# Nanobody design against a bacterial carboxymuconolactone decarboxylase-like protein

This site mixes charged side chains, exposed backbone groups and hydrophobic patches, so a binder has to bury the greasy parts while replacing the water it strips from the polar ones. The mostly helical surface belongs to a bacterial carboxymuconolactone decarboxylase-like domain-containing protein, and the binder is a 121-residue nanobody. All structures and shifts in binding described here are computed, not measured.

Target sequence: MQEMRSHFGDAADKWIGAIHDIYPEFAKVNVEFPFGELYRRDVVDDKTRELCTVAALTVQGFALPELKVHVKGALNTGSSRAEILEIITQMIAYCGFPAATNALLATKEAFDELDAAS

Starting nanobody: QVQLVESGGGLVQPGGSLRLSCAASGFIFSNRTMNWVRQPPGKGLEWVSGINGNGNRTTYADSVEGRFTIIRDNDKKMVYLQMTSLKTEDTAVYYCARYIRGFFGPVFDHEGQGTQVTVSS

Co-folded model of the target and the binder:
């Protein structure tokens, strides 16, 4: 039986704490299933997983705060800024210019945040 | 079964050096971004350093940049942390961890017992 032991980054720890304060059962489910099972799989490398997530959130169009998190995750797993921008550009074909433009603008915000912090 | 086994810790004086090792098995090592995290006495885990799958991108917490170096050997399935200029505030249990992307940001999955580093005069 696998016991999940994980550390979230500082921002993620604050988010999990806030959710736990509202409803601990939601926080428990939100952490245990994705992190204990889904994201431990290793057939696809971390870089590819993050780029696919950027593509999926671009096409969804409404989860731009989450997109910014995964843009940073794609950088942390070895994607270049150019590769991330190319993925978003490709999504024009699948979600149209408005959603892809919103994703591009959110991605610029993520890059600016990283540049301001360095 | 995934295993991460840390070693190389010990007692060292301030200014000293140590090299930590992490032996990995049970997963496709070269597909995973690997990290070192540490737990100081009486505190929560803090991220120290990360290295991507092919080893060409490394990242460091501000508190260790310039003093610590993360290295991986994909043939041997090993991650190392070369620590120099050690300070008393570096005292912690050190774990190696797989990067796991999370819904709210990165998650560092540590499975091992860790290795104790104690820096004191």
């Amino acid at each position: 039986m696998q016991e999940m032991r994980s550390h979230f980054g500082d921002a993620a720890d604050k988010w999990i704490g806030a959710i736990h304060d509202i409803y601990p059962e939601f926080a428990k489910v939100n952490v245990e299933f994705p992190f204990g099972e889904l994201y431990r799989r290793d057939v696809v490398d971390d870089k590819t997983r993050e780029l696919c997530t950027v593509a999926a959130l671009t096409v969804q169009g409404f989860a731009l705060p989450e997109l910014k998190v995964h843009v940073k995750g794609a950088l942390n797993t070895g994607s270049s800024r150019a590769e991330i921008l190319e993925i978003i550009t490709q999504m024009i074909a699948y979600c149209g210019f408005p959603a892809a433009t919103n994703a591009l603008l959110a991605t610029k915000e993520a890059f600016d945040e990283l540049d301001a912090a360095s | 079964q995934v295993q991460l086994v840390e070693s190389g810790g010990g007692l060292v004086q301030p200014g000293g050096s140590l090299r930590l090792s992490c032996a990995a098995s049970g997963f496709i090592f070269s597909n995973r971004t690997m990290n070192w995290v540490r737990q100081p006495p009486g505190k929560g885990l803090e991220w120290v350093s990360g290295i991507n799958g092919n080893g060409n991108r490394t990242t460091y917490a501000d508190s260790v940049e310039g003093r610590f170096t993360i290295i991986r050997d994909n043939d041997k399935k090993m991650v190392y942390l070369q620590m120099t200029s050690l300070k008393t505030e570096d005292t912690a249990v050190y774990y190696c961890a797989r990067y796991i992307r999370g819904f709210f940001g990165p998650v560092f999955d540590h499975e091992g017992q860790g290795t104790q580093v104690t820096v004191s005069s």

Numbering runs sequentially along each chain rather than by an antibody scheme, and residues belong to the binder unless marked as the target's. Each mutant is built on the best design so far, the incumbent, and compared with it.

1. R32→H changes a CDR1 arginine that forms a salt bridge with target D46 and hydrogen bonds to the backbone of target Y39, R40 and R41. Modeling suggests that the binder loses affinity, so R32 stays. The mutant has no reliable pose. Histidine, shorter and mostly neutral, probably cannot supply the same reach and charge.

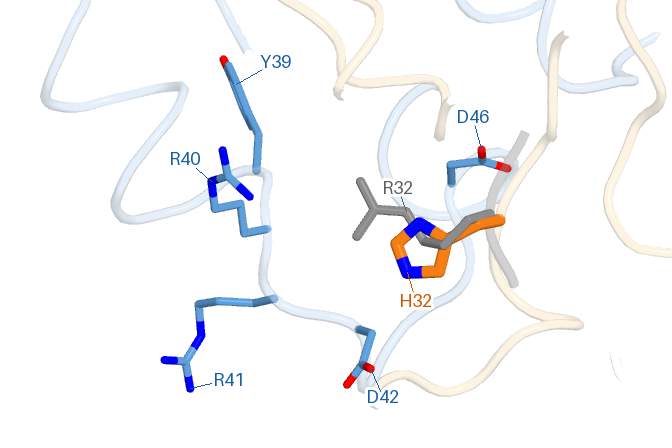
R32→H beside target Y39, R40, R41 and D46, with the old side chain gray, the new one orange and target residues blue. Throughout, dashed lines are the polar contacts of just the one model drawn; the text counts only contacts that most of the models share.

2. D109→E lengthens an acid late in CDR3 that pairs with target R40. With this change, predicted binding should persist about unchanged, and the incumbent stands. Glutamate makes the same salt bridge, so its extra reach seems to add little in this setting.

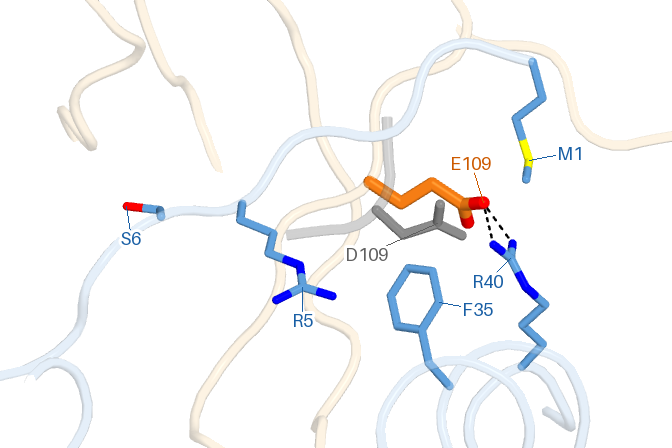
D109→E with target R5, S6 and R40.

3. Y99→N shrinks a CDR3 residue that rests against target D46 and T77 and hydrogen bonds to target E50. Relative to the incumbent, the mutant is predicted to bind about the same, and it is not kept. N99 only grazes target Y39, but T33 gains a hydrogen bond to target D46, which may offset the losses.

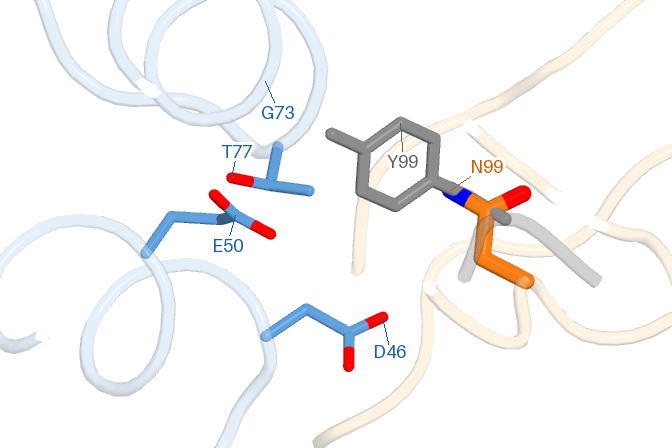
Y99→N with target D46, E50 and T77.

4. R57→N replaces a CDR2 arginine that touches target L75 and hydrogen bonds to its backbone. When this is modeled, the stability of the complex is essentially unaffected, and R57 remains. N57 lies against target G78 instead, apparently a fair trade at this stage.

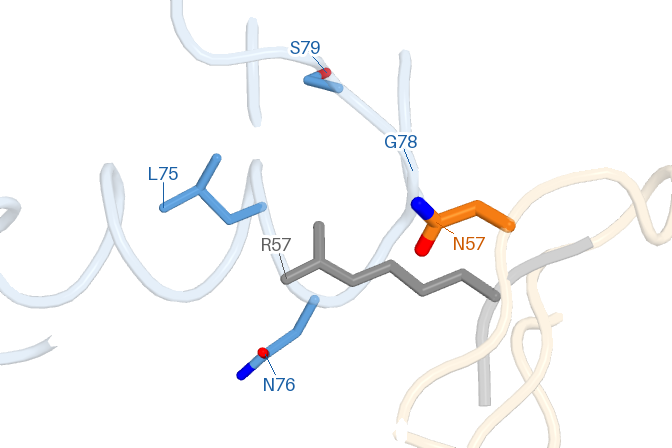
R57→N with target L75, N76 and G78.

5. F104→M swaps a CDR3 ring that contacts target A12, I19 and N30 for a flexible chain. The change is expected to leave the binder about as able to bind, and it is not adopted. M104 meets target W15 and N30, plausibly preserving enough nonpolar contact.

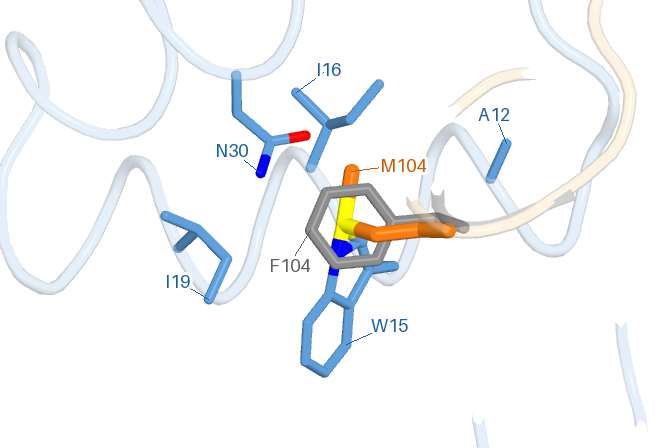
F104→M with target A12, W15, I19 and N30.

6. G102→Y adds a large side chain where CDR3 only brushes target H70. The predicted interaction gains strength, and this mutant becomes the incumbent. Y102 lies against target V69, K72 and G73, while F103 reaches target A12 and I16, and R101 trades target E50 and T53 for a salt bridge with target E66. Both the newly covered surface and the rearranged neighbors may contribute.

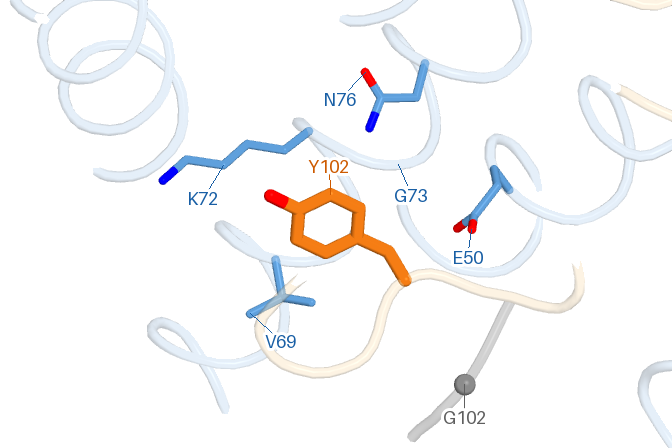
G102→Y with target V69, K72 and G73, the old binder laid onto the new pose.

7. R32→N removes the arginine that pairs with target D46, touches target D42 and hydrogen bonds to the backbone of target Y39 and R40. Modeling suggests a large loss of affinity, and R32 stays. As with histidine, no dependable pose emerges. Together these mutants imply that this acidic stretch favors a long, positive hydrogen bond donor.

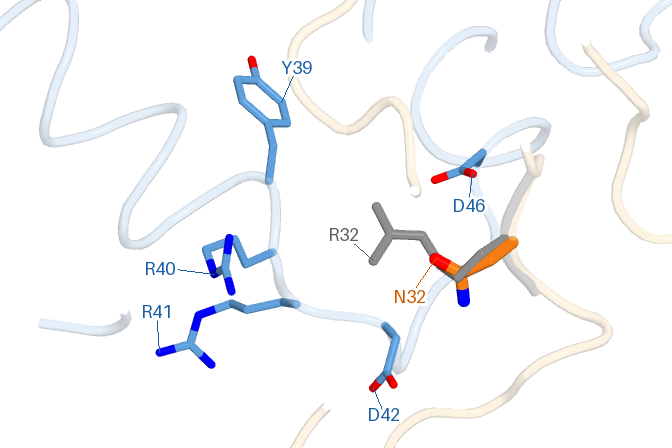
R32→N laid onto the earlier design's pose, with target Y39, R40, D42 and D46.

8. F27→W enlarges a CDR1 ring that skims target D42. With this change, binding is expected to weaken, so F27 is retained. Tryptophan makes no more contact than phenylalanine, but R32 loses its salt bridge to target D46. The larger ring may act indirectly, by disturbing the loop that positions R32.

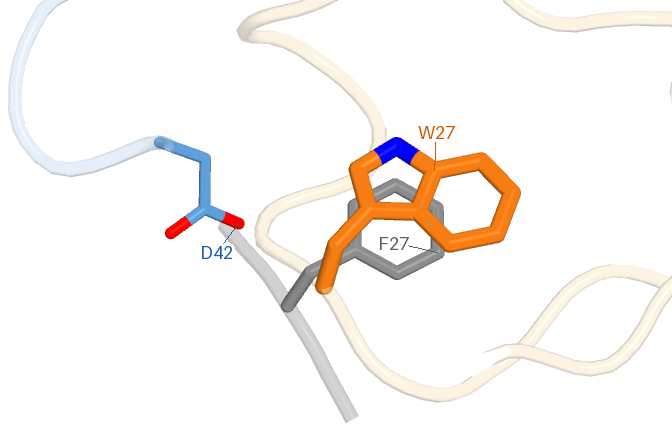
F27→W beside target D42.

9. F104→I puts a branched side chain in place of the ring, which now touches target A11, A12 and W15. Relative to the incumbent, the mutant is predicted to bind worse and is dropped. I104 keeps target A12 and W15, but R101 loses its salt bridge to target E66. Branching near the backbone may suit this loop less than phenylalanine or methionine does, though methionine was tried in an earlier design.

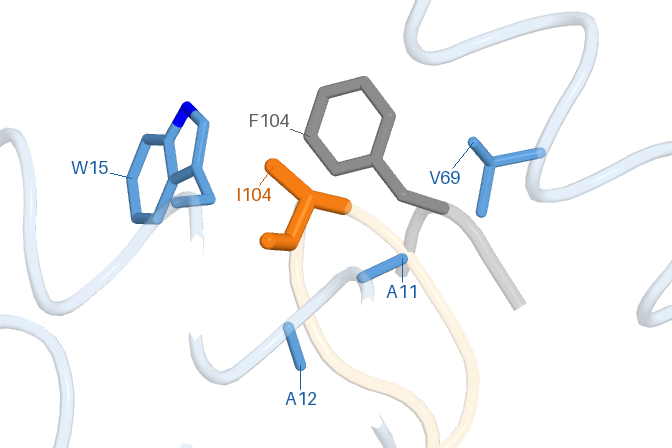
F104→I with target A11, A12 and W15, the old binder laid onto the new pose.

10. D109→E returns, now alongside Y102, with the aspartate still paired to target R40. In the model the complex is stabilized, and E109 is carried forward. It keeps the salt bridge and also presses against target R40, as does I100. Elsewhere T33 gains a hydrogen bond to target D46, while Y99 loses its bond to target E50. The longer acid may fit more closely in this background, which would explain why the same change was neutral earlier.

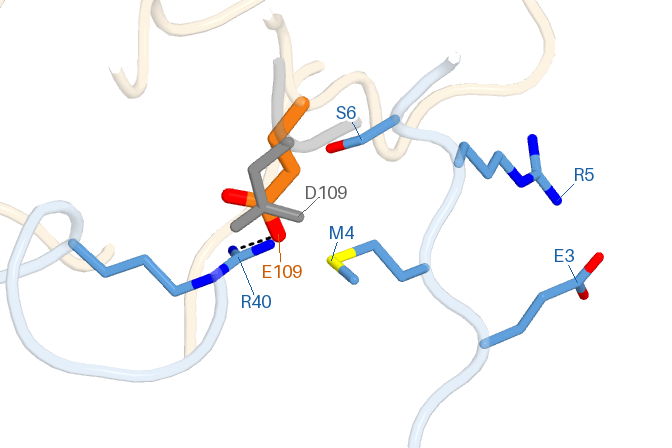
D109→E with target E3, M4, R5, S6 and R40.

11. R101→P puts proline into CDR3, replacing an arginine that contacts target F35 and Y39 and pairs with target E66. The change is predicted to leave the binder better able to bind, and it joins the incumbent. The pose shifts: P101 nestles against target Y39 and E50, its backbone hydrogen bonds to that tyrosine, and Y99 regains its bond to target E50. A stiffer, better seated loop may outweigh the lost salt bridge and the loss of some CDR1 hydrogen bonds.

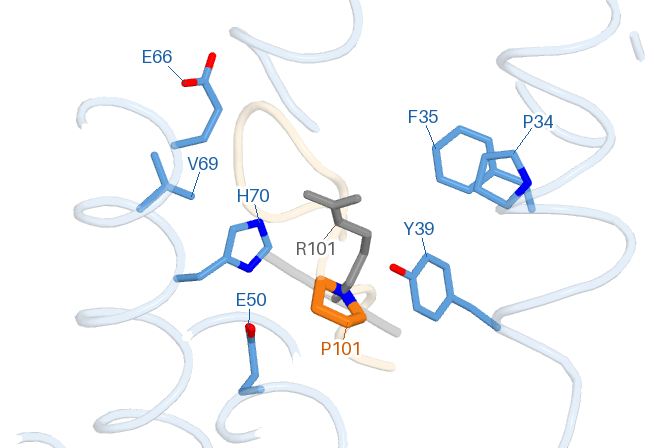
R101→P with target F35, Y39, E50 and E66.

12. Y102→N shortens a residue that now sits among target A12, I16, P34 and F35, hydrogen bonding to target N30 and, through its backbone, to target H70. The computed interaction loses a great deal of strength, so Y102 stays. N102 makes only glancing contacts, and P101 loses its hydrogen bond to target Y39. Like glycine, asparagine seems too small to engage the target from here.

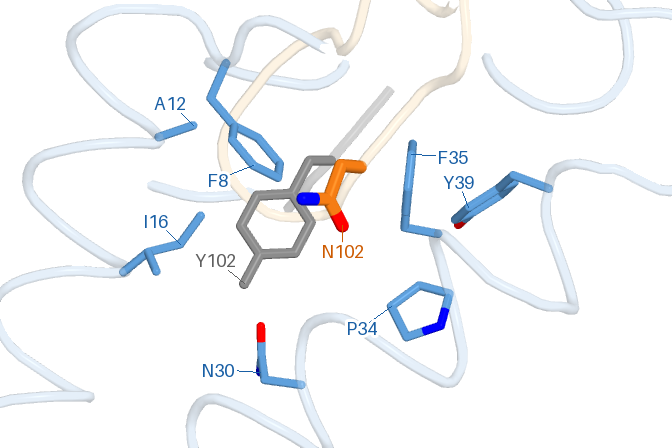
Y102→N with target A12, I16, N30, P34 and F35.

13. V107→Y enlarges a CDR3 residue resting on target H7 and F35. Modeling suggests that the binder loses affinity, and V107 remains. Tyrosine keeps those partners, adds target F8, G9, A12 and I16, and hydrogen bonds to target D13. The contacts do not explain the loss, a reminder that touching more of the target need not help.

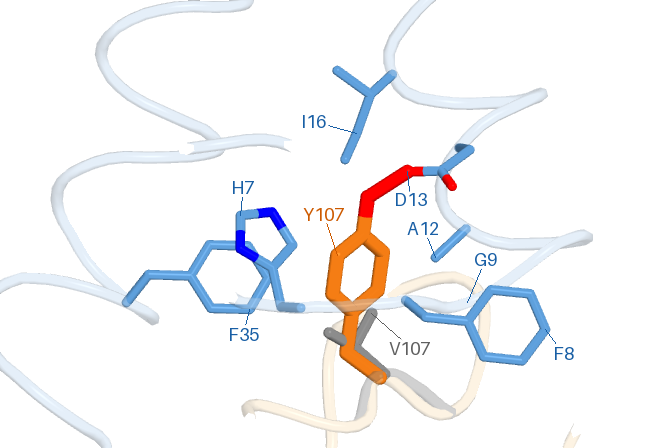
V107→Y with target H7, F8, D13, I16 and F35.

14. F108→M replaces a CDR3 ring that leans on target F8, where the two backbones also hydrogen bond. With this change, modeled binding should stay about level, and the incumbent stands. Methionine preserves both the packing and the backbone bond, suggesting that pairing with this target strand does not require an aromatic side chain.

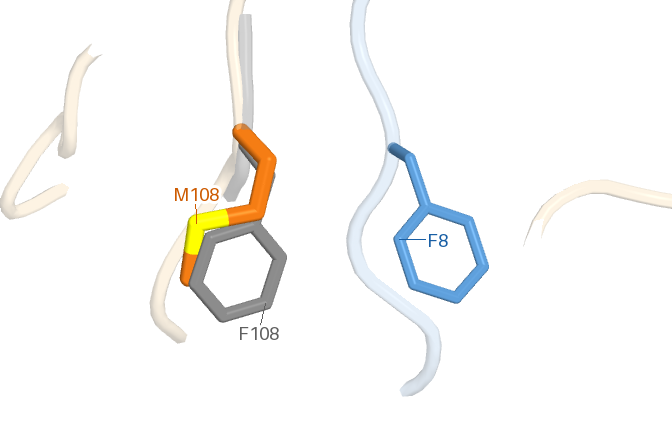
F108→M beside target F8.

15. R98→W replaces an arginine at the base of CDR3 that lies near the like charge of target R40. Relative to the incumbent, the mutant is predicted to bind far worse and is dropped. W98 contacts target R40 without the repulsion, but E109 loses its packing and hydrogen bond with target H7. Arginine here often supports CDR3 in antibodies, so a bulky substitute may distort the loop.

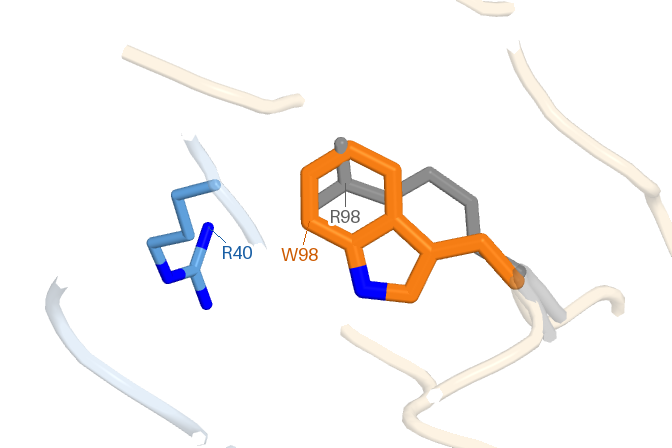
R98→W beside target R40.

16. N31→R changes a CDR1 residue that touches target D45 and hydrogen bonds to the backbone of target D42 and D46. When this is modeled, the complex is stabilized, and R31 enters the incumbent. Arginine keeps those contacts and adds a hydrogen bond to the backbone of target V43, while R98 no longer sits close to target R40. Longer reach and a positive charge likely suit this acidic loop.

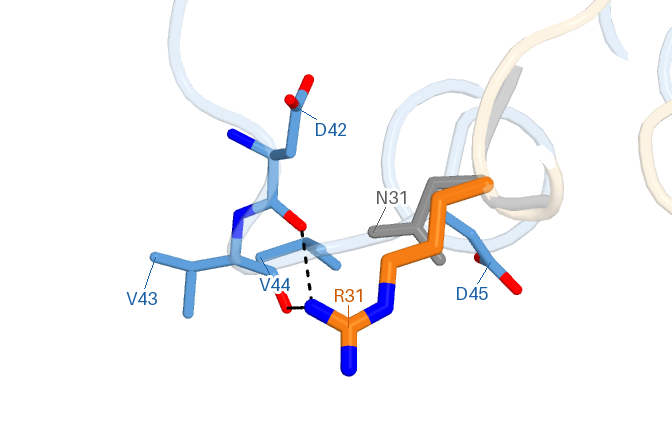
N31→R with target D42, V43 and D45.

17. I100→Y places a larger, more polar side chain where CDR3 meets target F35 and Y39. The change is predicted to leave the binder much less able to bind, so I100 stays. Tyrosine touches the same residues, but N52 and R57 lose hydrogen bonds to target L75, N76 and T77, and R98 again approaches target R40. The extra bulk may lever the binder out of position.

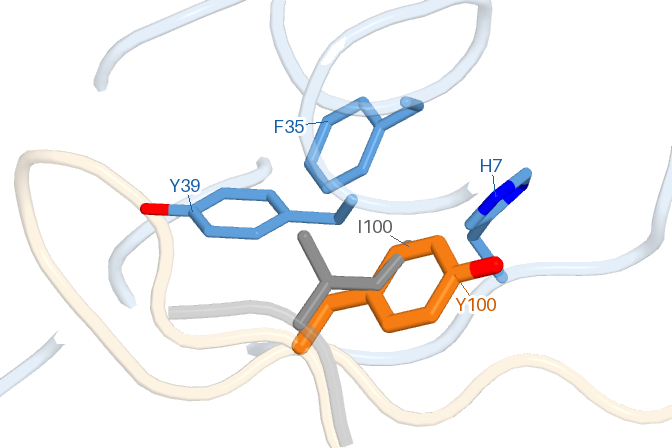
I100→Y with target H7, F35 and Y39.

18. R57→N recurs, with the arginine now touching and hydrogen bonding to target N76 as well as bonding to the backbone of target L75. The predicted interaction loses strength against the incumbent, and R57 is retained. N57 again touches only target G78, and T33, N52 and H110 lose hydrogen bonds to the target. Arginine does more in this pose than at the start, which probably makes its removal costlier.

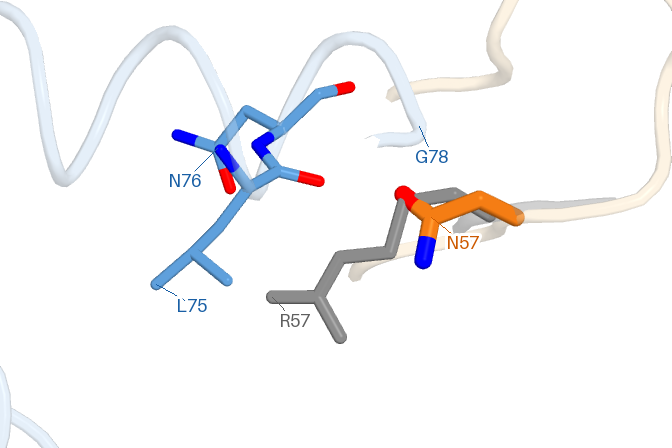
R57→N beside target L75, N76 and G78.

The best design overall is mutant 16, which carries N31→R, R101→P, G102→Y and D109→E. It is predicted to bind far better than the starting nanobody, and its interface is modeled with confidence.

Final sequence: QVQLVESGGGLVQPGGSLRLSCAASGFIFSRRTMNWVRQPPGKGLEWVSGINGNGNRTTYADSVEGRFTIIRDNDKKMVYLQMTSLKTEDTAVYYCARYIPYFFGPVFEHEGQGTQVTVSS

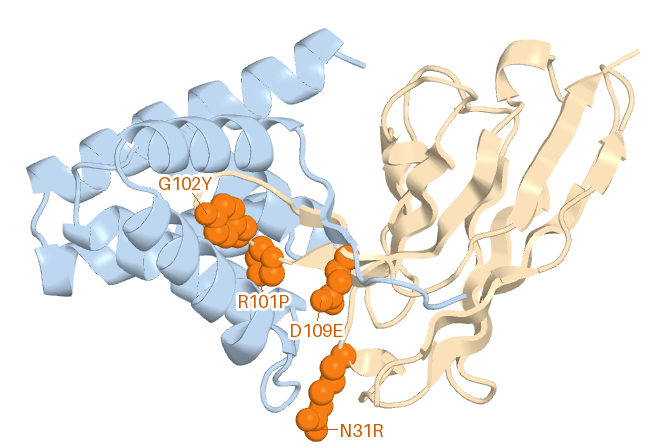
The whole final complex, with the target pale blue, the binder pale orange and side chains that differ from the start as orange spheres.

The predictions favor long, positive hydrogen bond donors against the acidic stretch from target D42 to D46. R31 bonds to its backbone, and R32 forms salt bridges with target D42 and D46. In the final pose, arginine is also preferred over asparagine at binder position 57, facing target L75 and N76.

In CDR3, they favor a compact I100 and a rigid P101 against target Y39, followed by a large aromatic at 102, where tyrosine fits among target A12, I16, P34 and F35 and bonds to target N30. Position 104, near target W15, suits phenylalanine, with methionine tolerated in the starting design. Binder residues 108 and 110 pair backbones with target F8 and S6, and 108 accepts either phenylalanine or methionine. Glutamate is favored at 109, where it ends up paired with target R5.

The predictions argue against shorter, neutral residues at binder position 32, small ones at 102, isoleucine at 104, and bulkier aromatics at 27, 98, 100 or 107. Because the value of a change at 57 or 109 depends on the rest of the design, a neutral change is worth revisiting once the surrounding contacts have moved.